# Editing an antibody against a DUF2442 domain-containing protein

The target, a DUF2442 domain-containing protein from Eubacteriales (residues unprefixed): MPKITGLKPVEEYRIEIGFNNGNTIILDLKDKVQTTRFRELMDTNFFQQIKTDGNRIYWGEMTEISVTEIFELAQREIEDYF

The starting antibody Fv (heavy chain H: and light chain L:, each numbered sequentially): VH: EVQLVESGGGLVQPGKSLKLSCEASGFTDGPSPMHWVRQAPGRGLESVAYISRDSSEIKYADAVKGRFTVSRDNAKNLLFLQMNILKSEDTAMYYCARYGSRSSYWGQGTMVTVSS VL: DIQMTQSPSSLPASLGDRVTINCQASQDIDRELNWYQQKPGKAPKLLIYYTSYLADGVPSRFSGSGSGRDSSFTISSLESEDIGSYYCQQGYSVLITFGPGTKLEIK

This is the structural model for those sequences.
């Protein structure tokens, strides 16, 4: 699995995520902020406090997304578009 | 050590009121959204209520709307469930719960029995 | 509220069996579906979140799949400690709901 090396929250619920293989993913959580796991991200100040340990992105101790899940969410966005 | 501990259950007559408490301890990131979930004897799990970290968003299951009120005191790490106009179908073990991304935290429950 | 159904309601099985439990939601919940195990007299324990991800400490014999309205839960080889009740639960909204449960018994 690639490691996260860069992390930039952008407007609304989008995150630019850079990896050690040089790739970048833009993950859009707009359709996830209504769910039990991610409802707290609707507070934009909390959303901006995103962190990483290389293997996941997280907010506080309760909200996180692993690298594996980041790729799955991004792939589903592509599949839904087509 | 993370713990959730419910209290306040007991035997109560129909139409009466009861207030449940849940004390959270050992969490290092402060208050979080909390849930009340109940389980009637021999039955499945049923969500009762949801309350956000700052109490700005609250949701109830249809079966308890207008009768139950969830609230919290974050300074004391307490969650409450005020149950009014209790009915026999409210008889259940009541759990408080807190969800993480890859885990869930539950108390051991407090039993409420509504019987004449 | 999003209604959840589950099948079967009771599942007698032998040690070593592959067992499968199915879950359906009343609307599309994407992959926001969790699975819980509950032992008698104990609080529920999260096994699987977001359809297919194992919670910490959960053995790899447990798995999940599905999307939309339909999900399934599988134990690849049943062990004696797997006896208990299993519930699906949607997390698509903050007011969570559970399936009615499946009681897994050794025959």
């Amino acid at each position: 699995m690639p490691k996260i090396t860069g992390l930039k929250p952008v407007e609304e619920y989008r995150i630019e995520i850079g990896f050690n293989n040089g790739n970048t993913i833009i993950l859009d959580l707009k359709d996830k902020v209504q769910t039990t796991r991610f409802r707290e991200l609707m507070d934009t100040n909390f959303f901006q406090q995103i962190k990483t340990d290389g293997n996941r992105i997280y907010w506080g101790e309760m909200t996180e997304i692993s690298v594996t899940e980041i790729f799955e969410l991004a792939q589903r966005e592509i599949e839904d578009y087509f | 050590e993370v713990q959730l501990v419910e209290s306040g259950g007991g035997l109560v007559q129909p139409g009466k009121s009861l207030k449940l408490s849940c004390e959270a301890s050992g969490f290092t990131d402060g208050p979080s959204p909390m849930h009340w979930v109940r389980q009637a004897p021999g039955r499945g799990l049923e969500s009762v209520a949801y309350i956000s970290r700052d109490s700005s968003e609250i949701k109830y299951a249809d079966a308890v709307k207008g009768r139950f009120t969830v609230s919290r005191d974050n300074a004391k790490n307490l969650l409450f469930l005020q149950m009014n106009i209790l009915k026999s179908e409210d008889t259940a073990m009541y759990y408080c719960a807190r969800y993480g991304s890859r885990s869930s935290y539950w108390g051991q429950g407090t039993m409420v029995t509504v019987s004449s | 509220d999003i209604q959840m159904t589950q099948s079967p309601s009771s599942l007698p099985a032998s040690l070593g069996d592959r067992v499968t439990i199915n879950c359906q939601a009343s609307q599309d919940i994407d992959r926001e579906l969790n699975w819980y195990q509950q032992k008698p007299g104990k609080a529920p324990k999260l096994l699987i979140y977001y359809t297919s991800y194992l919670a910490d400490g959960v053995p790899s014999r447990f798995s999940g799949s599905g999307s939309g309205r339909d999900s399934s839960f599988t134990i690849s080889s049943l062990e004696s400690e797997d006896i208990g009740s299993y519930y699906c639960q949607q997390g698509y909204s903050v007011l969570i709901t559970f399936g009615p449960g499946t009681k897994l018994e050794i025959k």

Nothing here was measured; all structures and outcomes are computed predictions.

## Round 1: L:D30->W

Problem: L:D30, in CDR-L1, forms salt bridges with K32 and R76. What does L:D30->W do to predicted binding?

Solution: It weakens it. Tryptophan packs against D31 but loses both bridges, and those from L:R31 and L:E32 also disappear. This basic patch probably needs an acidic partner.

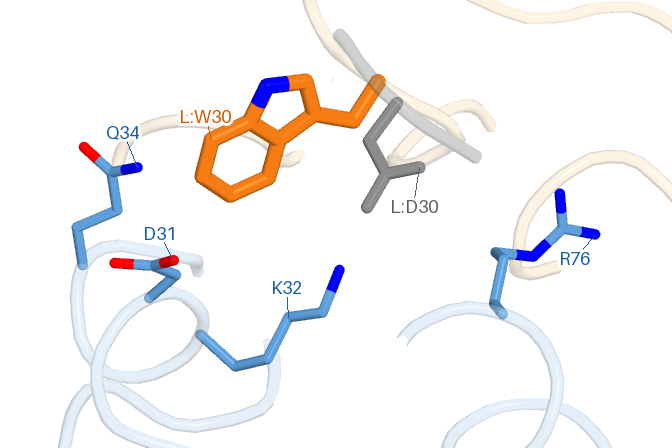
L:D30->W near D31, K32 and R76, with the old side chain gray, the new one orange and target residues blue. Only one of the repeated predictions is pictured each time, with dashes for its possible hydrogen bonds; the text counts only contacts that most of the models share.

## Round 2: H:P33->K, L:Y53->R, L:V94->P

Problem: H:P33 rests against E40 and L:V94 against R39. L:Y53 lies along helical T68, E69 and E72, hydrogen bonding to E72. Do these edits weaken or strengthen modelled binding?

Solution: They weaken it. H:K33 adds contacts with T36, and L:P94 keeps R39. L:R53 pairs with E72, but L:R31 loses that partner and L:Y50 loses helix packing. Charge may substitute poorly for the ring, though no edit is isolated.

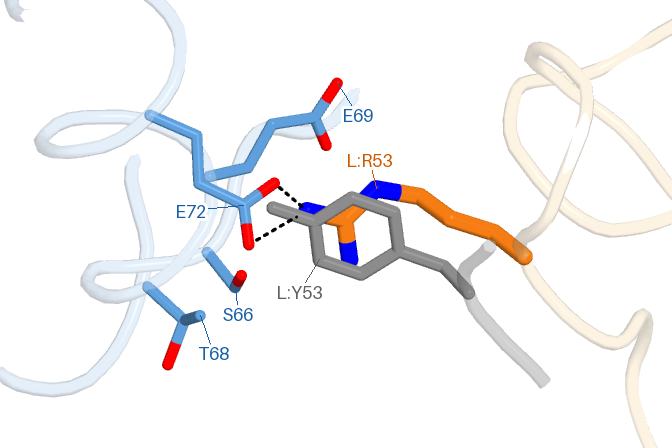
L:Y53->R beside T68, E69 and E72.

## Round 3: H:R53->A

Problem: H:R53, in CDR-H2, forms a salt bridge with E40. Is H:R53->A predicted to bind more strongly than the current lead?

Solution: Yes, and it becomes the lead. Alanine makes no lasting contact, but H:R98 takes over E40. The two arginines may have been competing for one acid.

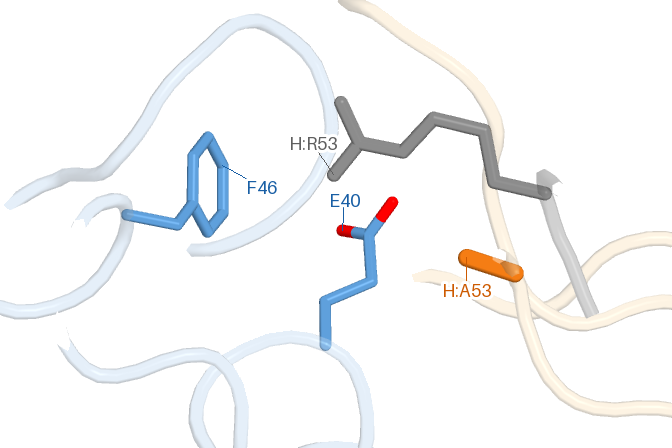
H:R53->A near E40 and F46.

## Round 4: H:T28->K, H:P33->A, L:I96->V

Problem: H:T28 hydrogen bonds to E61, H:P33 contacts R39 and E40, and L:I96 sits against T36. Would these edits mature predicted affinity?

Solution: No, it stays flat, so the lead stands. H:K28 keeps a backbone bond to E61, H:A33 gains one to E40, and L:V96 still reaches T36. Losing the H:R98 bridge may offset any gain.

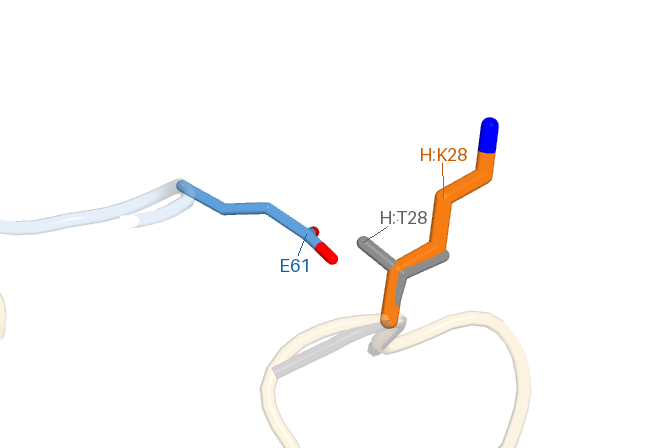
H:T28->K beside E61.

## Round 5: H:T28->K, H:P33->I, H:R102->S, L:S93->E

Problem: H:T28 contacts E61, H:P33 contacts R39 and E40, H:R102 pairs with E64, and the L:S93 backbone bonds to T36. What happens to modelled binding with these edits?

Solution: It improves, and all four carry forward. H:K28 and L:E93 retain backbone bonds, and H:S102 hydrogen bonds to E64. H:I33 keeps proline's packing and adds a backbone bond to E40, which may help, although H:R98 loses its bridge. Credit cannot be divided.

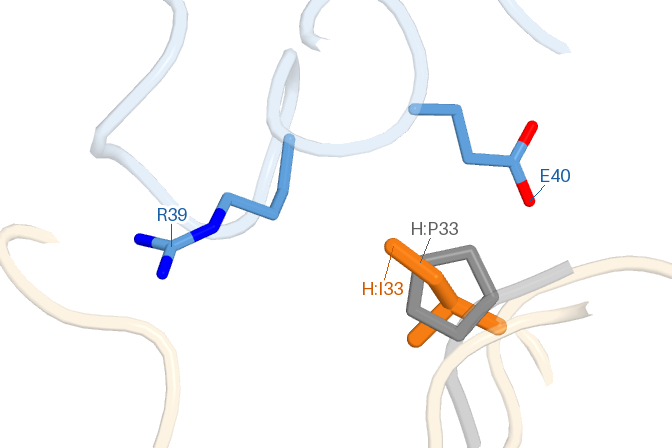
H:P33->I beside R39 and E40.

## Round 6: H:E57->Y

Problem: H:E57, in CDR-H2, forms a salt bridge with R39. What consequence is predicted for H:E57->Y?

Solution: Binding becomes weaker. Tyrosine packs against R39 and nothing else changes, suggesting that charge pairing is worth more here than aromatic contact.

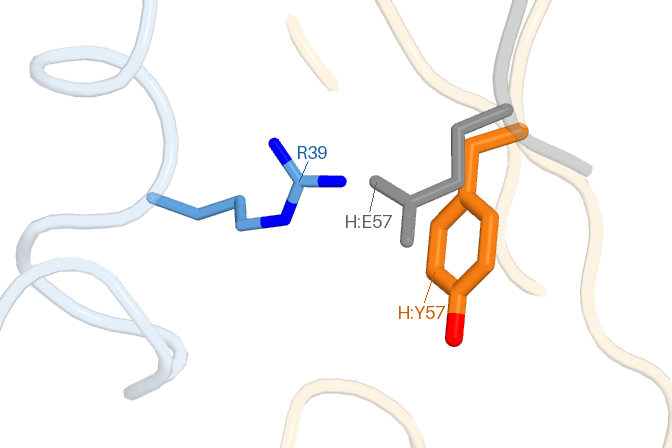
H:E57->Y beside R39.

## Round 7: H:I33->A, H:S103->R, L:T51->A

Problem: H:I33 contacts R39 and E40, H:S103 grazes M62, and L:T51 has no stable partner. Do these edits strengthen or weaken computed binding?

Solution: They weaken it. H:A33 keeps its backbone bond but sheds packing, and L:A51 remains uninvolved. H:R103 pairs with E64 yet approaches R56, so repulsion may contribute.

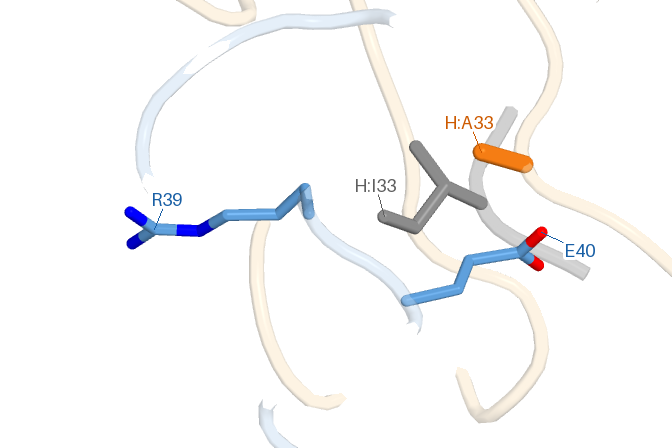
H:I33->A beside R39 and E40.

## Round 8: L:Y50->T

Problem: L:Y50, in CDR-L2, hydrogen bonds to K32 and lies against R37 and L73. Is L:Y50->T a stronger binder in the model?

Solution: No, it is equivalent, and the lead stays. Threonine gives up those contacts but hydrogen bonds to R37, which apparently compensates.

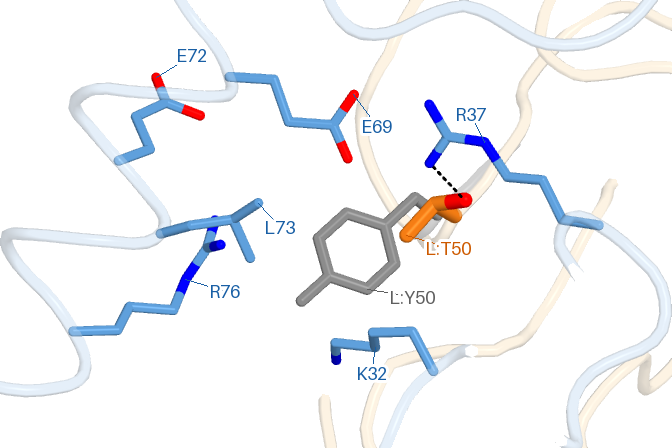
L:Y50->T near K32, R37 and L73.

## Round 9: H:Y99->P, L:Y50->H, L:G91->N

Problem: H:Y99 presses on T36, the L:G91 backbone bonds to T36, and L:Y50 contacts K32, R37 and L73. Would these edits be expected to mature affinity?

Solution: No, they erode it sharply. L:H50 bonds to R37 and E69, and L:N91 still holds T36, but H:P99 only brushes it. Proline may distort CDR-H3, or asparagine may crowd the site.

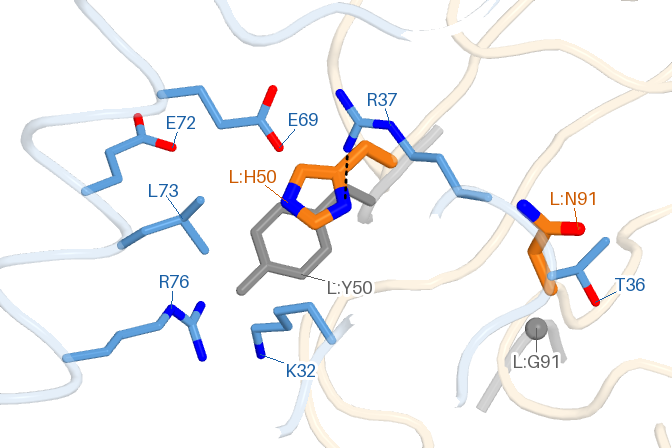
L:Y50->H and L:G91->N near T36, R37 and E69.

## Round 10: H:S101->L, L:R31->K, L:Y53->E

Problem: H:S101, in CDR-H3, hydrogen bonds to R37, M62 and E64 and nestles against F38 and T63. L:R31 pairs with E72, while L:Y53 contacts E69 and E72. How does predicted binding respond to these edits?

Solution: It deteriorates greatly, and the model cannot place the antibody reliably. Leucine may be too bulky for serine's niche, and L:E53 may be repelled by the acidic helix.

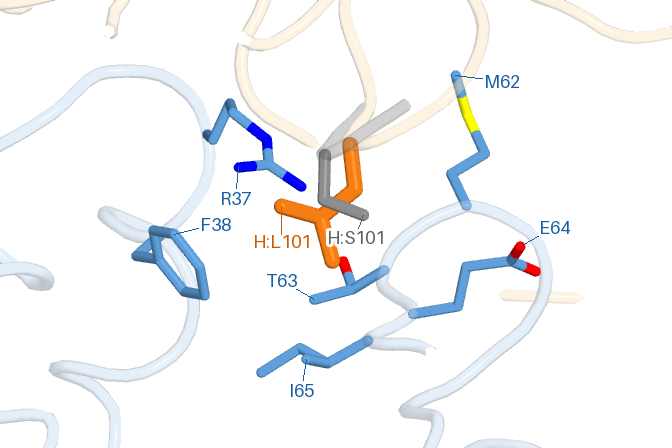
H:S101->L with R37, F38, M62, T63 and E64.

## Round 11: H:F27->V, H:Y99->H, L:I96->V

Problem: H:F27 skims E61 and M62, while H:Y99 and L:I96 sit against T36. What consequence do these edits have for modelled binding?

Solution: Essentially none, so the lead is retained. H:V27 still skims E61, and H:H99 and L:V96 both reach T36, which seems to accept varied packing partners.

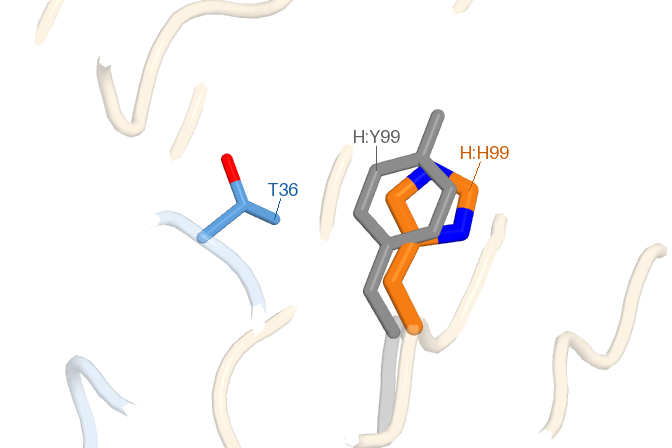
H:Y99->H beside T36.

## Round 12: H:F27->Y, H:R98->W, L:E32->D, L:Y49->R

Problem: H:F27 skims E61 and M62, and H:R98 lies against M62. L:E32 pairs with K32 and touches T35, while framework L:Y49 contacts R37. Do these edits weaken or strengthen predicted binding?

Solution: They weaken it greatly. H:Y27 stays peripheral and H:W98 keeps M62. The shorter L:D32 loses K32, and L:R49 pairs with E69 but sits near positive R37. Either could contribute, as could contacts lost by H:S101 and H:S102.

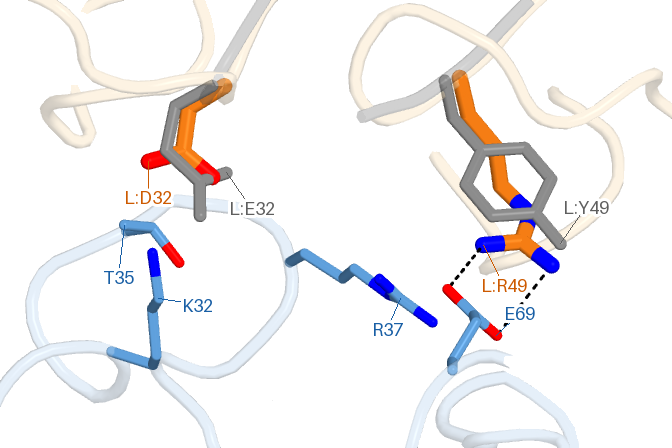
L:E32->D and L:Y49->R near K32, R37 and E69.

## Round 13: H:S32->G, H:I33->A, H:Y99->L

Problem: H:S32 grazes E40, H:I33 contacts R39 and E40, and H:Y99 presses on T36. Is this variant predicted to outbind the current lead?

Solution: Yes, and it becomes the lead. H:G32 still grazes E40, H:A33 holds it, and H:L99 keeps T36. H:R98 regains E40 and H:F27 settles against M62. Smaller side chains may permit a closer fit, but H:A33 also appears in the flat round 4 and the weaker round 7, so context seems to matter.

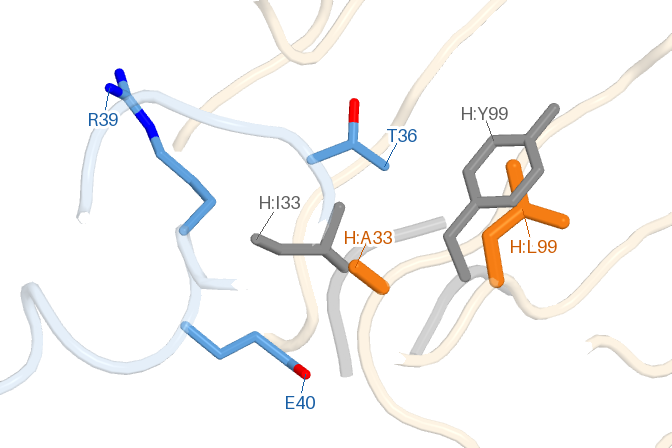
H:I33->A and H:Y99->L near T36, R39 and E40.

## Round 14: L:I96->V

Problem: L:I96, in CDR-L3, sits against T36. Would L:I96->V mature computed affinity?

Solution: No, it stays flat, and isoleucine remains. Valine still reaches T36, although H:L99 loses that contact. The extra carbon appears dispensable.

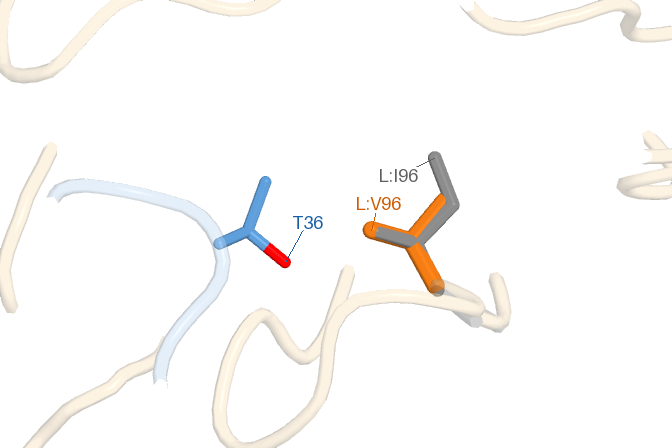
L:I96->V beside T36.

## Round 15: H:K28->H, L:Y49->D, L:Y53->K

Problem: H:K28 holds E61, L:Y49 contacts R37, and L:Y53 covers T68, E69 and E72. What happens to predicted binding with these edits?

Solution: It deteriorates. H:H28 preserves the E61 contacts, but L:D49 loses R37 and L:K53 leaves the helix to pair with E64. The new salt bridges, including L:E32 with R37, probably cannot replace the two rings' packing.

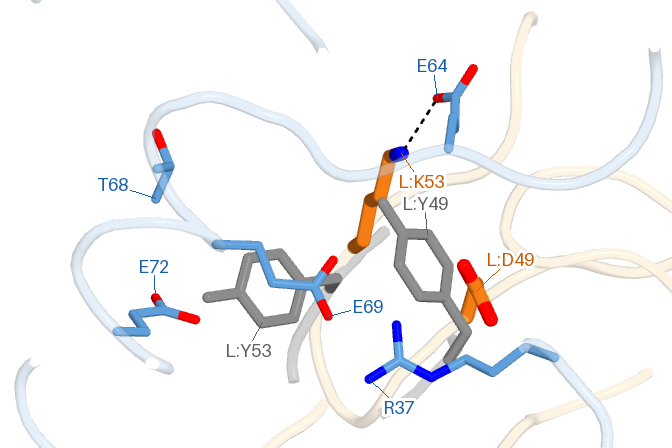
L:Y53->K and L:Y49->D near R37, E64, E69 and E72.

## Round 16: H:F27->Y, H:S102->G, L:R31->E, L:V94->I

Problem: H:F27 lies against E61 and M62, H:S102 bonds to E64, L:R31 pairs with E72 near R76, and L:V94 contacts R39. What consequence do these edits have for modelled binding?

Solution: It becomes far weaker. L:I94 keeps R39, but H:Y27 loses packing and H:G102 loses E64. L:E31 pairs with R76 while facing negative E72. The losses plausibly add up.

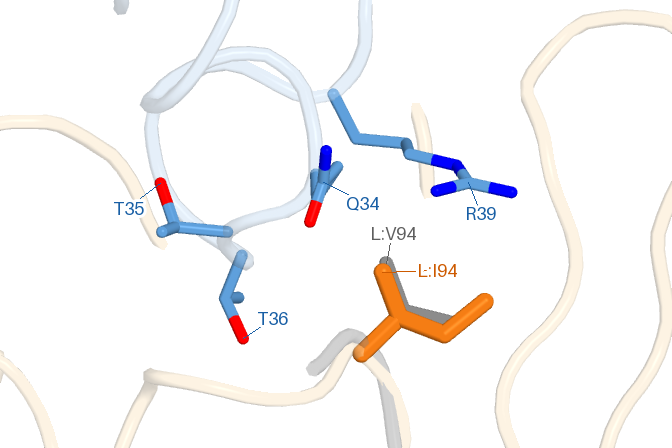
L:V94->I near T36 and R39.

## The resulting design

The best design comes from round 13 and carries H:T28->K, H:S32->G, H:P33->A, H:R53->A, H:Y99->L, H:R102->S and L:S93->E. It is predicted to bind far better than the start, with a confidently modelled interface.

Its sequence: VH: EVQLVESGGGLVQPGKSLKLSCEASGFKDGPGAMHWVRQAPGRGLESVAYISADSSEIKYADAVKGRFTVSRDNAKNLLFLQMNILKSEDTAMYYCARLGSSSSYWGQGTMVTVSS VL: DIQMTQSPSSLPASLGDRVTINCQASQDIDRELNWYQQKPGKAPKLLIYYTSYLADGVPSRFSGSGSGRDSSFTISSLESEDIGSYYCQQGYEVLITFGPGTKLEIK

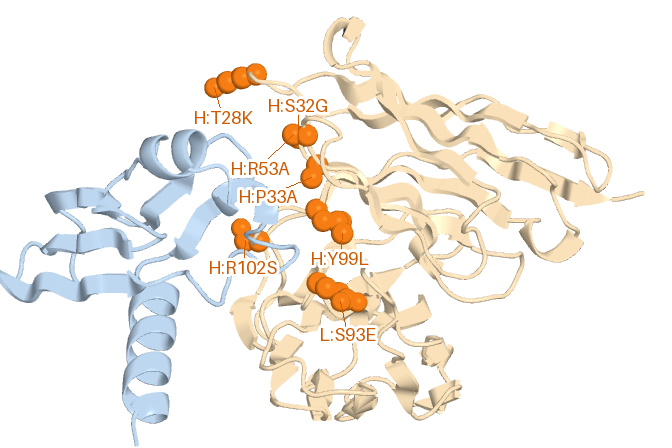
The final complex, with the target pale blue, the binder pale orange and side chains that differ from the start as orange spheres.

## What this target wants

The predictions favor acids at L:D30, facing K32 and R76, and H:E57, facing R39; aromatic replacement hurts at each. They favor alanine over arginine at H:53, leaving E40 to H:R98.

Backbone hydrogen bonds tie H:K28 and H:D29 to E61, H:A33 to E40, and L:G91 and L:E93 to T36. Packing around T36 tolerates tyrosine, histidine or leucine at H:99 and isoleucine or valine at L:96. L:50 accepts tyrosine or threonine.

Evidence from combined edits is less certain. It favors small polar H:S101 and H:S102 along the M62 to E64 stretch, L:R31 opposite E72, L:E32 long enough to reach K32, and tyrosines at L:49 and L:53. It argues against bulk at H:101, proline at H:99, and swapping those two tyrosines for charged residues, even when a new salt bridge forms.